Tuning a minibinder against a Nitrosomonas cell wall hydrolase

The target, a cell wall hydrolase from Nitrosomonas or possibly one domain of it: MGFRSQILVTSLAAICVLNRTASALEVKATRQSAVLDCNVVRRDETICLACNIYFEARGESLRTQTKVARVTLERLDNPAYPRTLCGVVWQPHQFSWTRDGKTDKVYDGDAWARALFLAGTMISDHRFGNKYINSDKAMNGVLWCHSKKVKPKWSHKMRPHVTDGGHIFYRKR

The starting design, a 65-residue minibinder: MSKKEDKLVLELAKVLKKEKPKGNKSKEEIKEILRKKAKERAEKHGIKDKEEVQDILELFFRAVD

Computed backbone of the complex, before any changes:
Amino acid sequence: MGFRSQILVTSLAAICVLNRTASALEVKATRQSAVLDCNVVRRDETICLACNIYFEARGESLRTQTKVARVTLERLDNPAYPRTLCGVVWQPHQFSWTRDGKTDKVYDGDAWARALFLAGTMISDHRFGNKYINSDKAMNGVLWCHSKKVKPKWSHKMRPHVTDGGHIFYRKR
Amino acid sequence: MSKKEDKLVLELAKVLKKEKPKGNKSKEEIKEILRKKAKERAEKHGIKDKEEVQDILELFFRAVD
């Protein structure tokens, strides 16, 4: 609903602001302008969820991205976790991408638009009890996931519950 | 997953932005427009993962509902 406007704003924000003044030297280096800096935008729940999808799961299938985002929503519903989406996403030590404030910048505008649209849809589904994205009962109570490329210490004591794409998902038994 | 599937999402978002505010079509008519567009653009982009295309389409169907 409102996320379509955010898609357009995101696209406009990707336009490089040419600076022909004395500051042009700071911008002309071989860098693309960031679409946004997730570390600066930490109060918009759709942006927070989209940032998590982008950094945790960009390049994954939509199905895998949906499961990664669902973990965040399961945490939001769990009283042991913060009560806001941004609180859950930025909770210390939960998502490795949040520890490096220097690299929380989004550069892939197409991947960002997808993450943003998915985040907006999943938040709407969560709020209104829709059947599709939040209906996957296999994801009920799933509070942890990681990329197959890493083996976090906490995962050594847990059995994988679901594996999808490049991610492994866990719940308590 | 490639930039091709990401571009498909952008193209379907444009369709939804154009059609939904008009209010002159039922939800099912908008879904049919989205279905036809997804088939056309997936073919044009050479997207081989038909399951991913269907998952993307279902995402947009939920946005219509």

The site combined a hydrophobic patch, formed by the target's Leu62, Ala113, Phe117, Leu118, Thr121 and Ile133, with a charged rim that included Arg63, Asp110, Arg114 and Asp125. The binder met it with its first and third helices. Every structure and binding effect described here was computed, and none was measured.

The first design carried Phe60→Tyr, and it underperformed the starting design in silico. Phe60, on the binder's third helix, had rested against the target's Phe117. Tyrosine keeps the ring but adds a hydroxyl, which may have been hard to accommodate in hydrophobic surroundings. The variant could not be placed on the target with confidence, so its contacts were unknown.

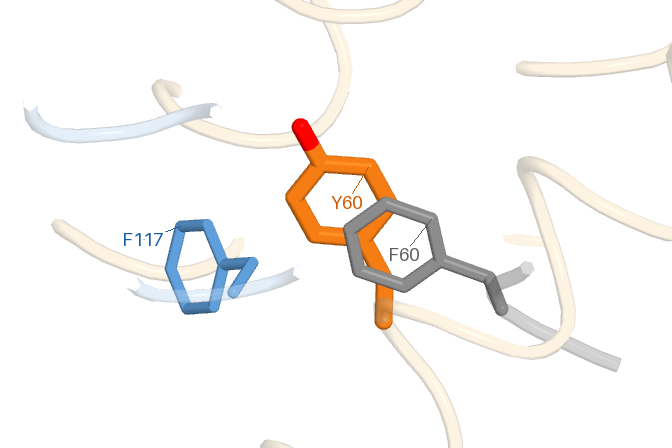
Phe60→Tyr beside the target's Phe117, with the old side chain in gray, the new one in orange and target residues in blue. Dashes in these pictures mark polar contacts in a single prediction; some don't hold up in repeat predictions, and the text doesn't count them.

With Glu52→Tyr, also on the third helix, predicted binding was reduced. The glutamate had lain against the target's Ser61 and Leu62, hydrogen-bonded to the Leu62 backbone and formed a salt bridge with Arg114. A neutral ring cannot reproduce that combination, which may be why no reliable complex emerged.

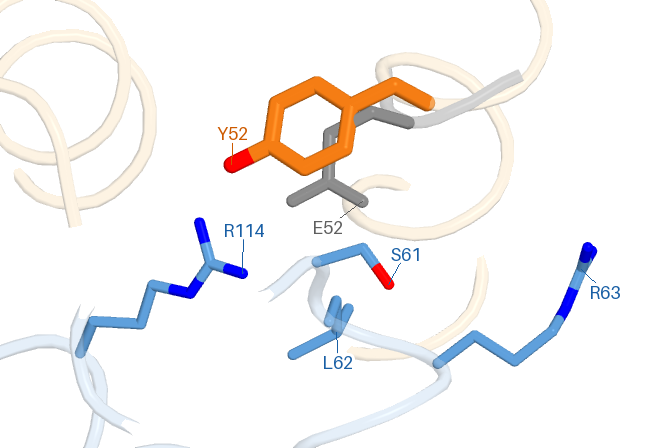
Glu52→Tyr laid onto the earlier pose, with the target's Ser61, Leu62, Arg63 and Arg114.

Glu52→Trp was predicted to be damaging too, and its placement was just as uncertain. Tryptophan offers plenty of surface but no negative charge for the target's Arg114, so bulk appeared to be a poor replacement for the carboxylate.

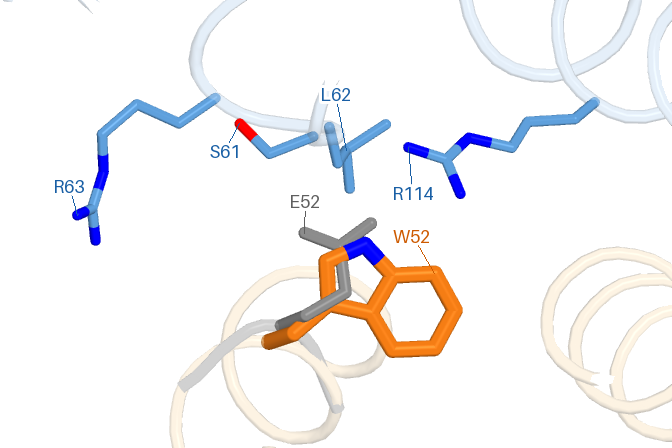
Glu52→Trp laid onto the earlier pose, near the target's Ser61, Leu62, Arg63 and Arg114.

Ala13→Met, on the first helix, made the modelled interaction much stronger. Alanine had made no consistent contact, whereas methionine reached the target's Ala113 and Phe117. Its long, flexible, nonpolar side chain probably covered hydrophobic surface that had been left open. Elsewhere, the binder's Arg62 gained contact with the target's Thr121. This became the best design so far.

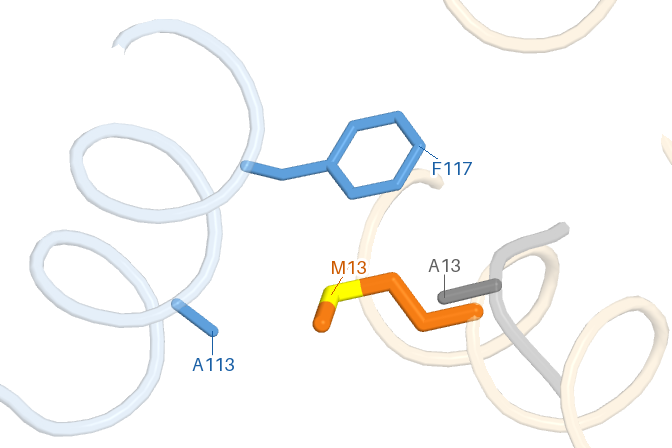
Ala13→Met with the target's Ala113 and Phe117.

Leu10→Val, added to that design, was expected to enhance affinity greatly. In the Met13 background, the leucine only grazed the target's Asp110. Valine sat properly against it, and the binder shifted on the target. A shorter side chain may have let the first helix settle more comfortably, though this small change in contacts hardly explained so large a gain. Val10 was carried forward with Met13.

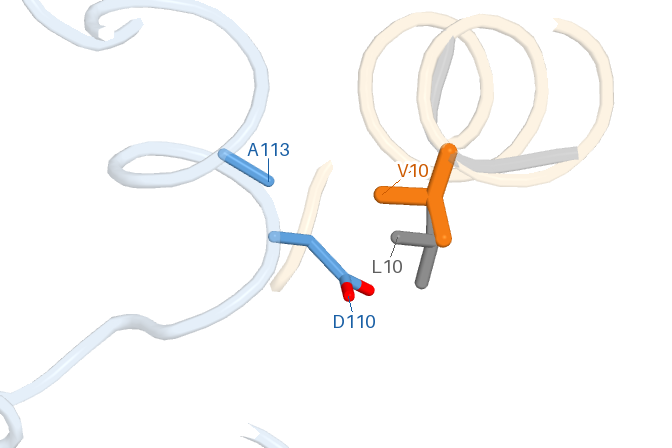
Leu10→Val near the target's Asp110 and Ala113, with the old binder laid onto the new pose.

The combination Asp6→Asn + Val9→Phe + Ala63→Gly underperformed the best design so far by a wide margin. On the first helix, Asn6 traded a salt bridge with the target's Arg114 for a hydrogen bond and lost touch with Ala111, while Phe9 kept valine's contact with Arg114 and added Phe117. On the third helix, Gly63 gave up alanine's contact with Phe117. The binder moved, and its Leu16 also came away from Phe117. Glycine tends to destabilize helices, but this design alone could not assign the loss to any one substitution.

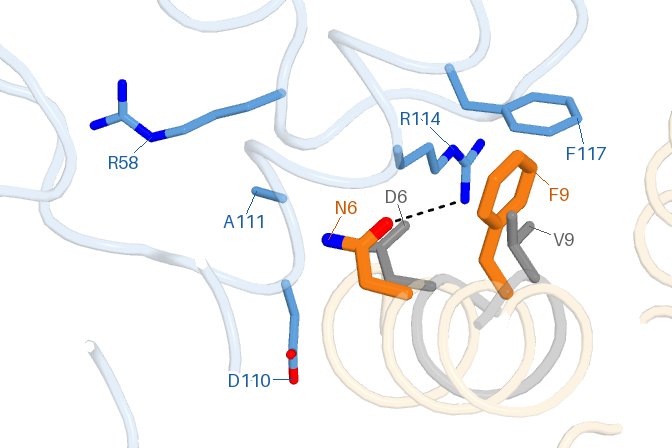
Asp6→Asn and Val9→Phe with the target's Arg58, Asp110, Ala111, Arg114 and Phe117.

Glu52→Lys + Asp55→Asn + Arg62→Leu sharply reduced predicted binding and left no dependable model of the complex. All three original residues, on the third helix, had formed salt bridges: Glu52 with the target's Arg114, Asp55 with its Arg63, and Arg62 with its Asp125. The substitutions removed those charge pairs and put a positive lysine where Arg114 had been met by an acid. Lost charge complementarity was a likely cause, although the individual shares were unknown.

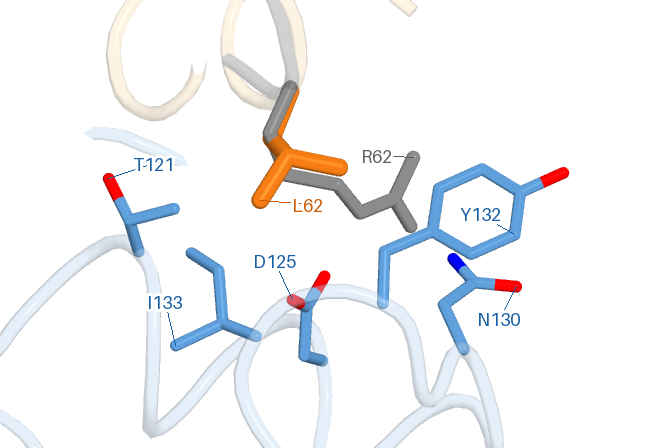
Arg62→Leu laid onto the earlier pose, with the target's Thr121, Asp125, Asn130, Tyr132 and Ile133.

Lys3→Val weakened the modelled interaction. Near the start of the first helix, the lysine had touched Gly59 in a target loop and hydrogen-bonded to its backbone. Valine is short and has no side-chain donor. It made no lasting contact and the binder's position changed, suggesting that the link to the loop had been useful.

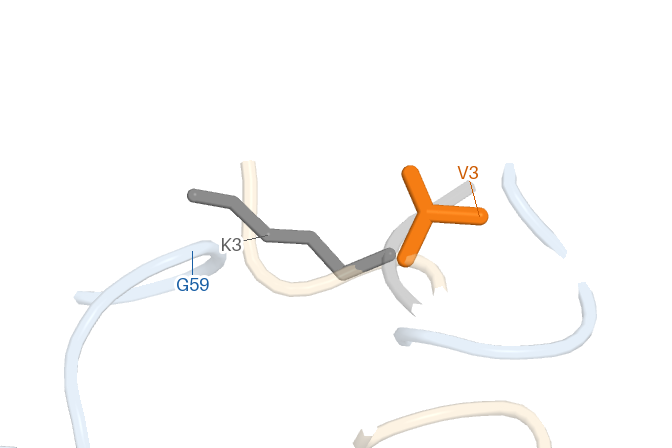
Lys3→Val beside the target's Gly59.

Asp6→Asn on its own left predicted binding essentially unchanged. Aspartate had formed a salt bridge with the target's Arg114 and touched Asp110 and Ala111, but it also sat near the like charge of Asp108. In a shifted pose, asparagine stayed against Asp110 and hydrogen-bonded to Arg114. Losing an attraction and a repulsion together may have evened out. The best design so far kept its aspartate.

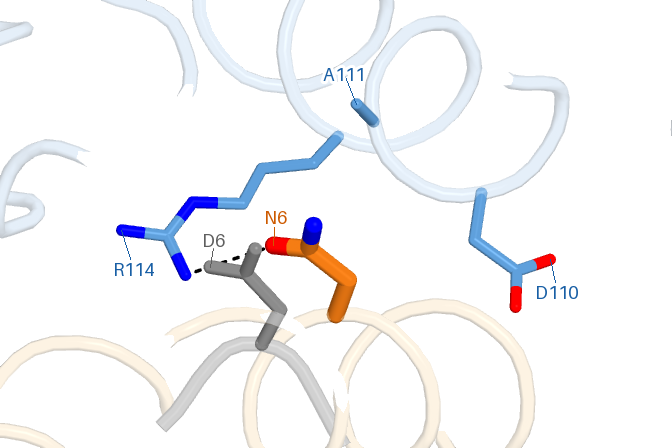
Asp6→Asn with the target's Asp110, Ala111 and Arg114.

Glu5→Ala + Met13→Lys + Asp55→Asn was predicted to be highly damaging, and the binder found no convincing placement. Glu5 had only brushed the target's Arg114. The other two substitutions put a charge where methionine had covered Ala113 and Phe117, and removed the salt bridge to the target's Arg63. Either could plausibly have hurt, but their effects were not separated.

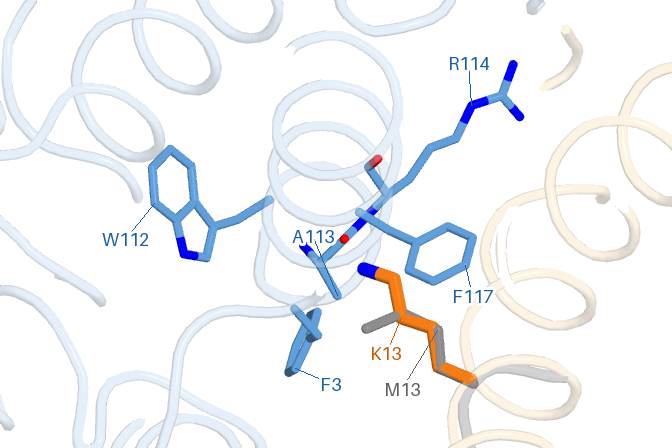
Met13→Lys laid onto the earlier pose, with the target's Phe3, Trp112, Ala113, Arg114 and Phe117.

Leu59→Gln was expected to reduce affinity severely. This third-helix leucine had nestled among the target's Leu62, Phe117, Leu118 and Thr121, in the middle of the hydrophobic patch. Glutamine is similar in size, but its amide would probably find few hydrogen-bonding partners there. No trustworthy binding mode was obtained.

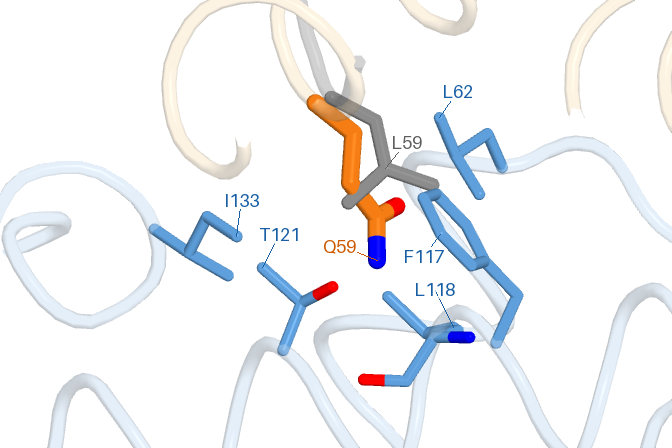
Leu59→Gln laid onto the earlier pose, among the target's Leu62, Phe117, Leu118, Thr121 and Ile133.

With Leu59→Phe, the modelled interaction also became much weaker. The ring kept all of leucine's partners and even reached the target's Ile133, but the binder's Glu52 and Asp55 no longer lay snugly against the target's Leu62. The larger side chain may have propped the helix away from the surface. Taken with the glutamine result, this suggested that the position needed the right shape as well as nonpolar character.

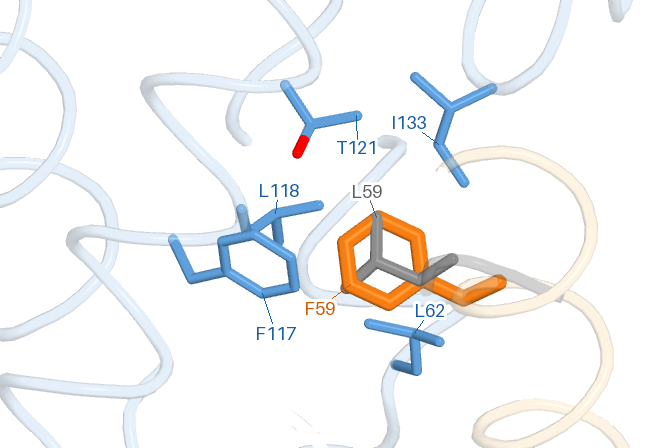
Leu59→Phe among the target's Leu62, Phe117, Leu118, Thr121 and Ile133.

Arg62→Glu cut predicted binding heavily. The binder's arginine had paired with the target's Asp125 and lain along Tyr132 and Ile133. After the charge reversal the binder repositioned, and glutamate formed salt bridges with the target's Arg63 and Lys67 while coming close to the negative Asp136 and Asp164. The binder's Leu16 also left Phe117. The new charge pairs apparently did not make up for the repulsion and lost packing.

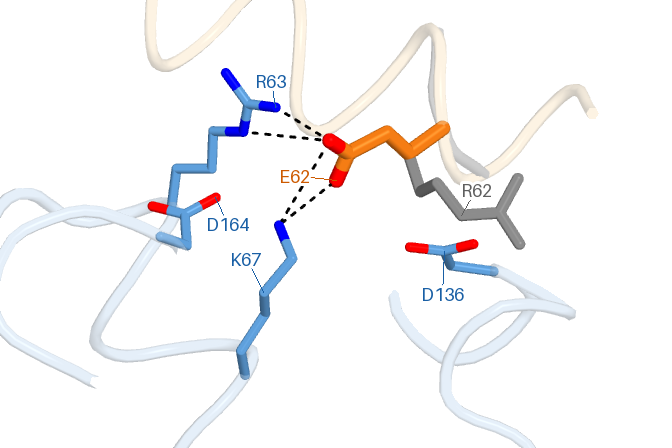
Arg62→Glu with the target's Arg63, Lys67, Asp136 and Asp164, the old binder laid onto the new pose.

Glu52→Trp, this time alongside Val10 and Met13, underperformed badly in silico and again gave no credible complex. Glutamate had still been supplying the hydrogen bond to the target's Leu62 backbone and the salt bridge to Arg114. The changes on the first helix did not seem to have made these dispensable.

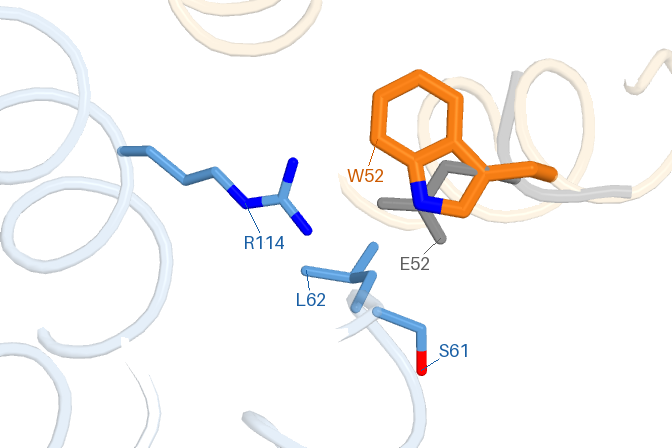
Glu52→Trp laid onto the earlier pose, beside the target's Ser61, Leu62 and Arg114.

Asp6→Leu was predicted to be very damaging, with the binder's location left unresolved. Like asparagine, leucine removed the negative charge near the target's Asp108, but its side chain cannot hydrogen-bond to Arg114. Since asparagine had been tolerated, the position probably needed a polar group more than a full charge.

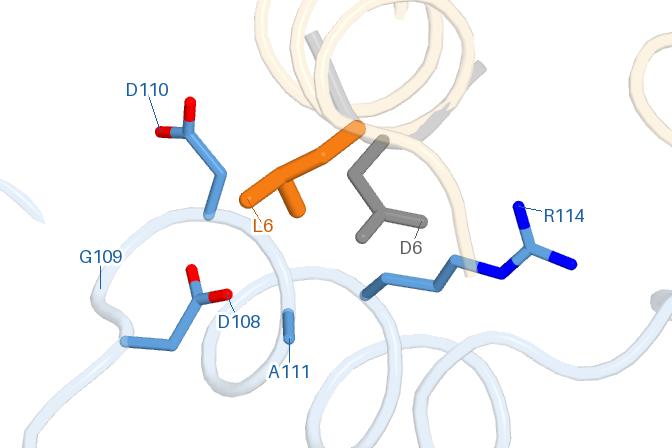
Asp6→Leu laid onto the earlier pose, with the target's Asp108, Gly109, Asp110, Ala111 and Arg114.

Met1→Gly + Asp6→Asn + Val9→Phe improved predicted binding and became the best design so far. The N-terminal methionine had made no persistent contact, whereas glycine formed backbone-to-backbone hydrogen bonds with the target's Arg58, Gly59 and Glu60, perhaps helped by its flexibility. Asn6 stayed against Asp110 and Ala111 and hydrogen-bonded to Arg114, and Phe9 touched both Arg114 and Phe117. The same Asn6 and Phe9 had been present in the much poorer design with Gly63. That contrast pointed to a cost from Gly63, a benefit from Gly1, or both, and left the contribution of Phe9 open.

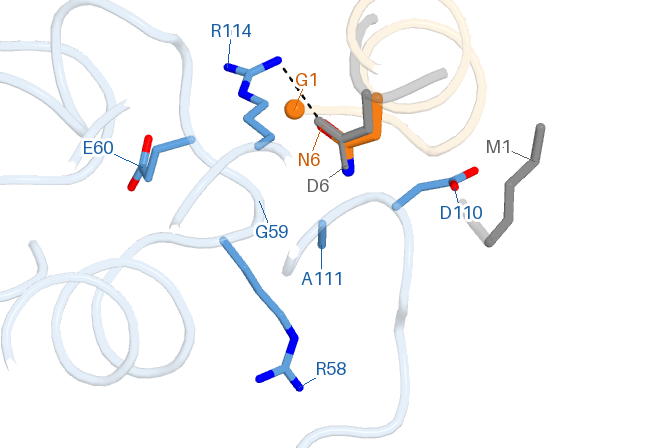
Asp6→Asn and Met1→Gly with the target's Arg58, Gly59, Glu60, Asp110, Ala111 and Arg114.

That design was the best overall. It carried Met1→Gly + Asp6→Asn + Val9→Phe + Leu10→Val + Ala13→Met, had a confidently modelled interface, and far outperformed the starting design in silico.

Its sequence: GSKKENKLFVELMKVLKKEKPKGNKSKEEIKEILRKKAKERAEKHGIKDKEEVQDILELFFRAVD

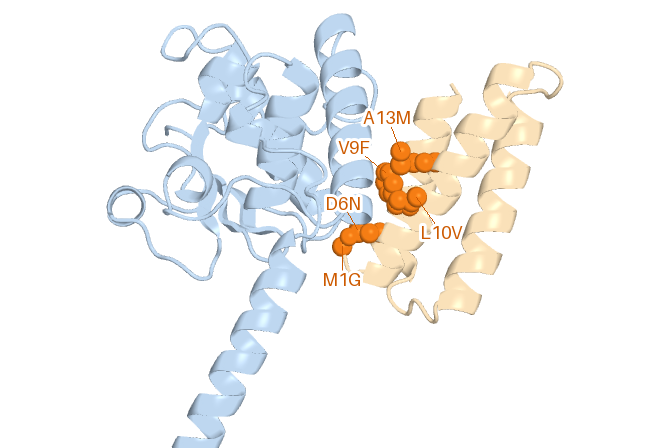
The final complex, with the target in pale blue, the binder in pale orange and the side chains that differ from the start as orange spheres.

For this target, the predictions favored a well-fitted nonpolar cover over Phe117 and its neighbors. On the binder, that meant leucine at position 59, phenylalanine at 60 and methionine at 13, with Phe9, Leu16 and Ala63 also touching Phe117 and a compact valine at 10 beside the target's Asp110.

Around that core, they favored polar groups matched to the rim: glutamate at binder position 52 for the target's Arg114 and Leu62 backbone, and aspartate or asparagine at 6 for Arg114. The binder's Glu51 and Asp55 paired with the target's Arg63, though neither was varied alone. Arginine was preferred to glutamate at binder position 62, even if its only contact in the final model was the target's Tyr132. Hydrogen bonds to the target's Arg58 to Glu60 loop also appeared useful, coming from Lys3 in an earlier model and from Gly1 in the final one.

The predictions disfavored added polarity at binder positions 59 and 60, an aromatic ring at 59 or 52, a nonpolar side chain at 3 or 6, and a reversed charge at 62.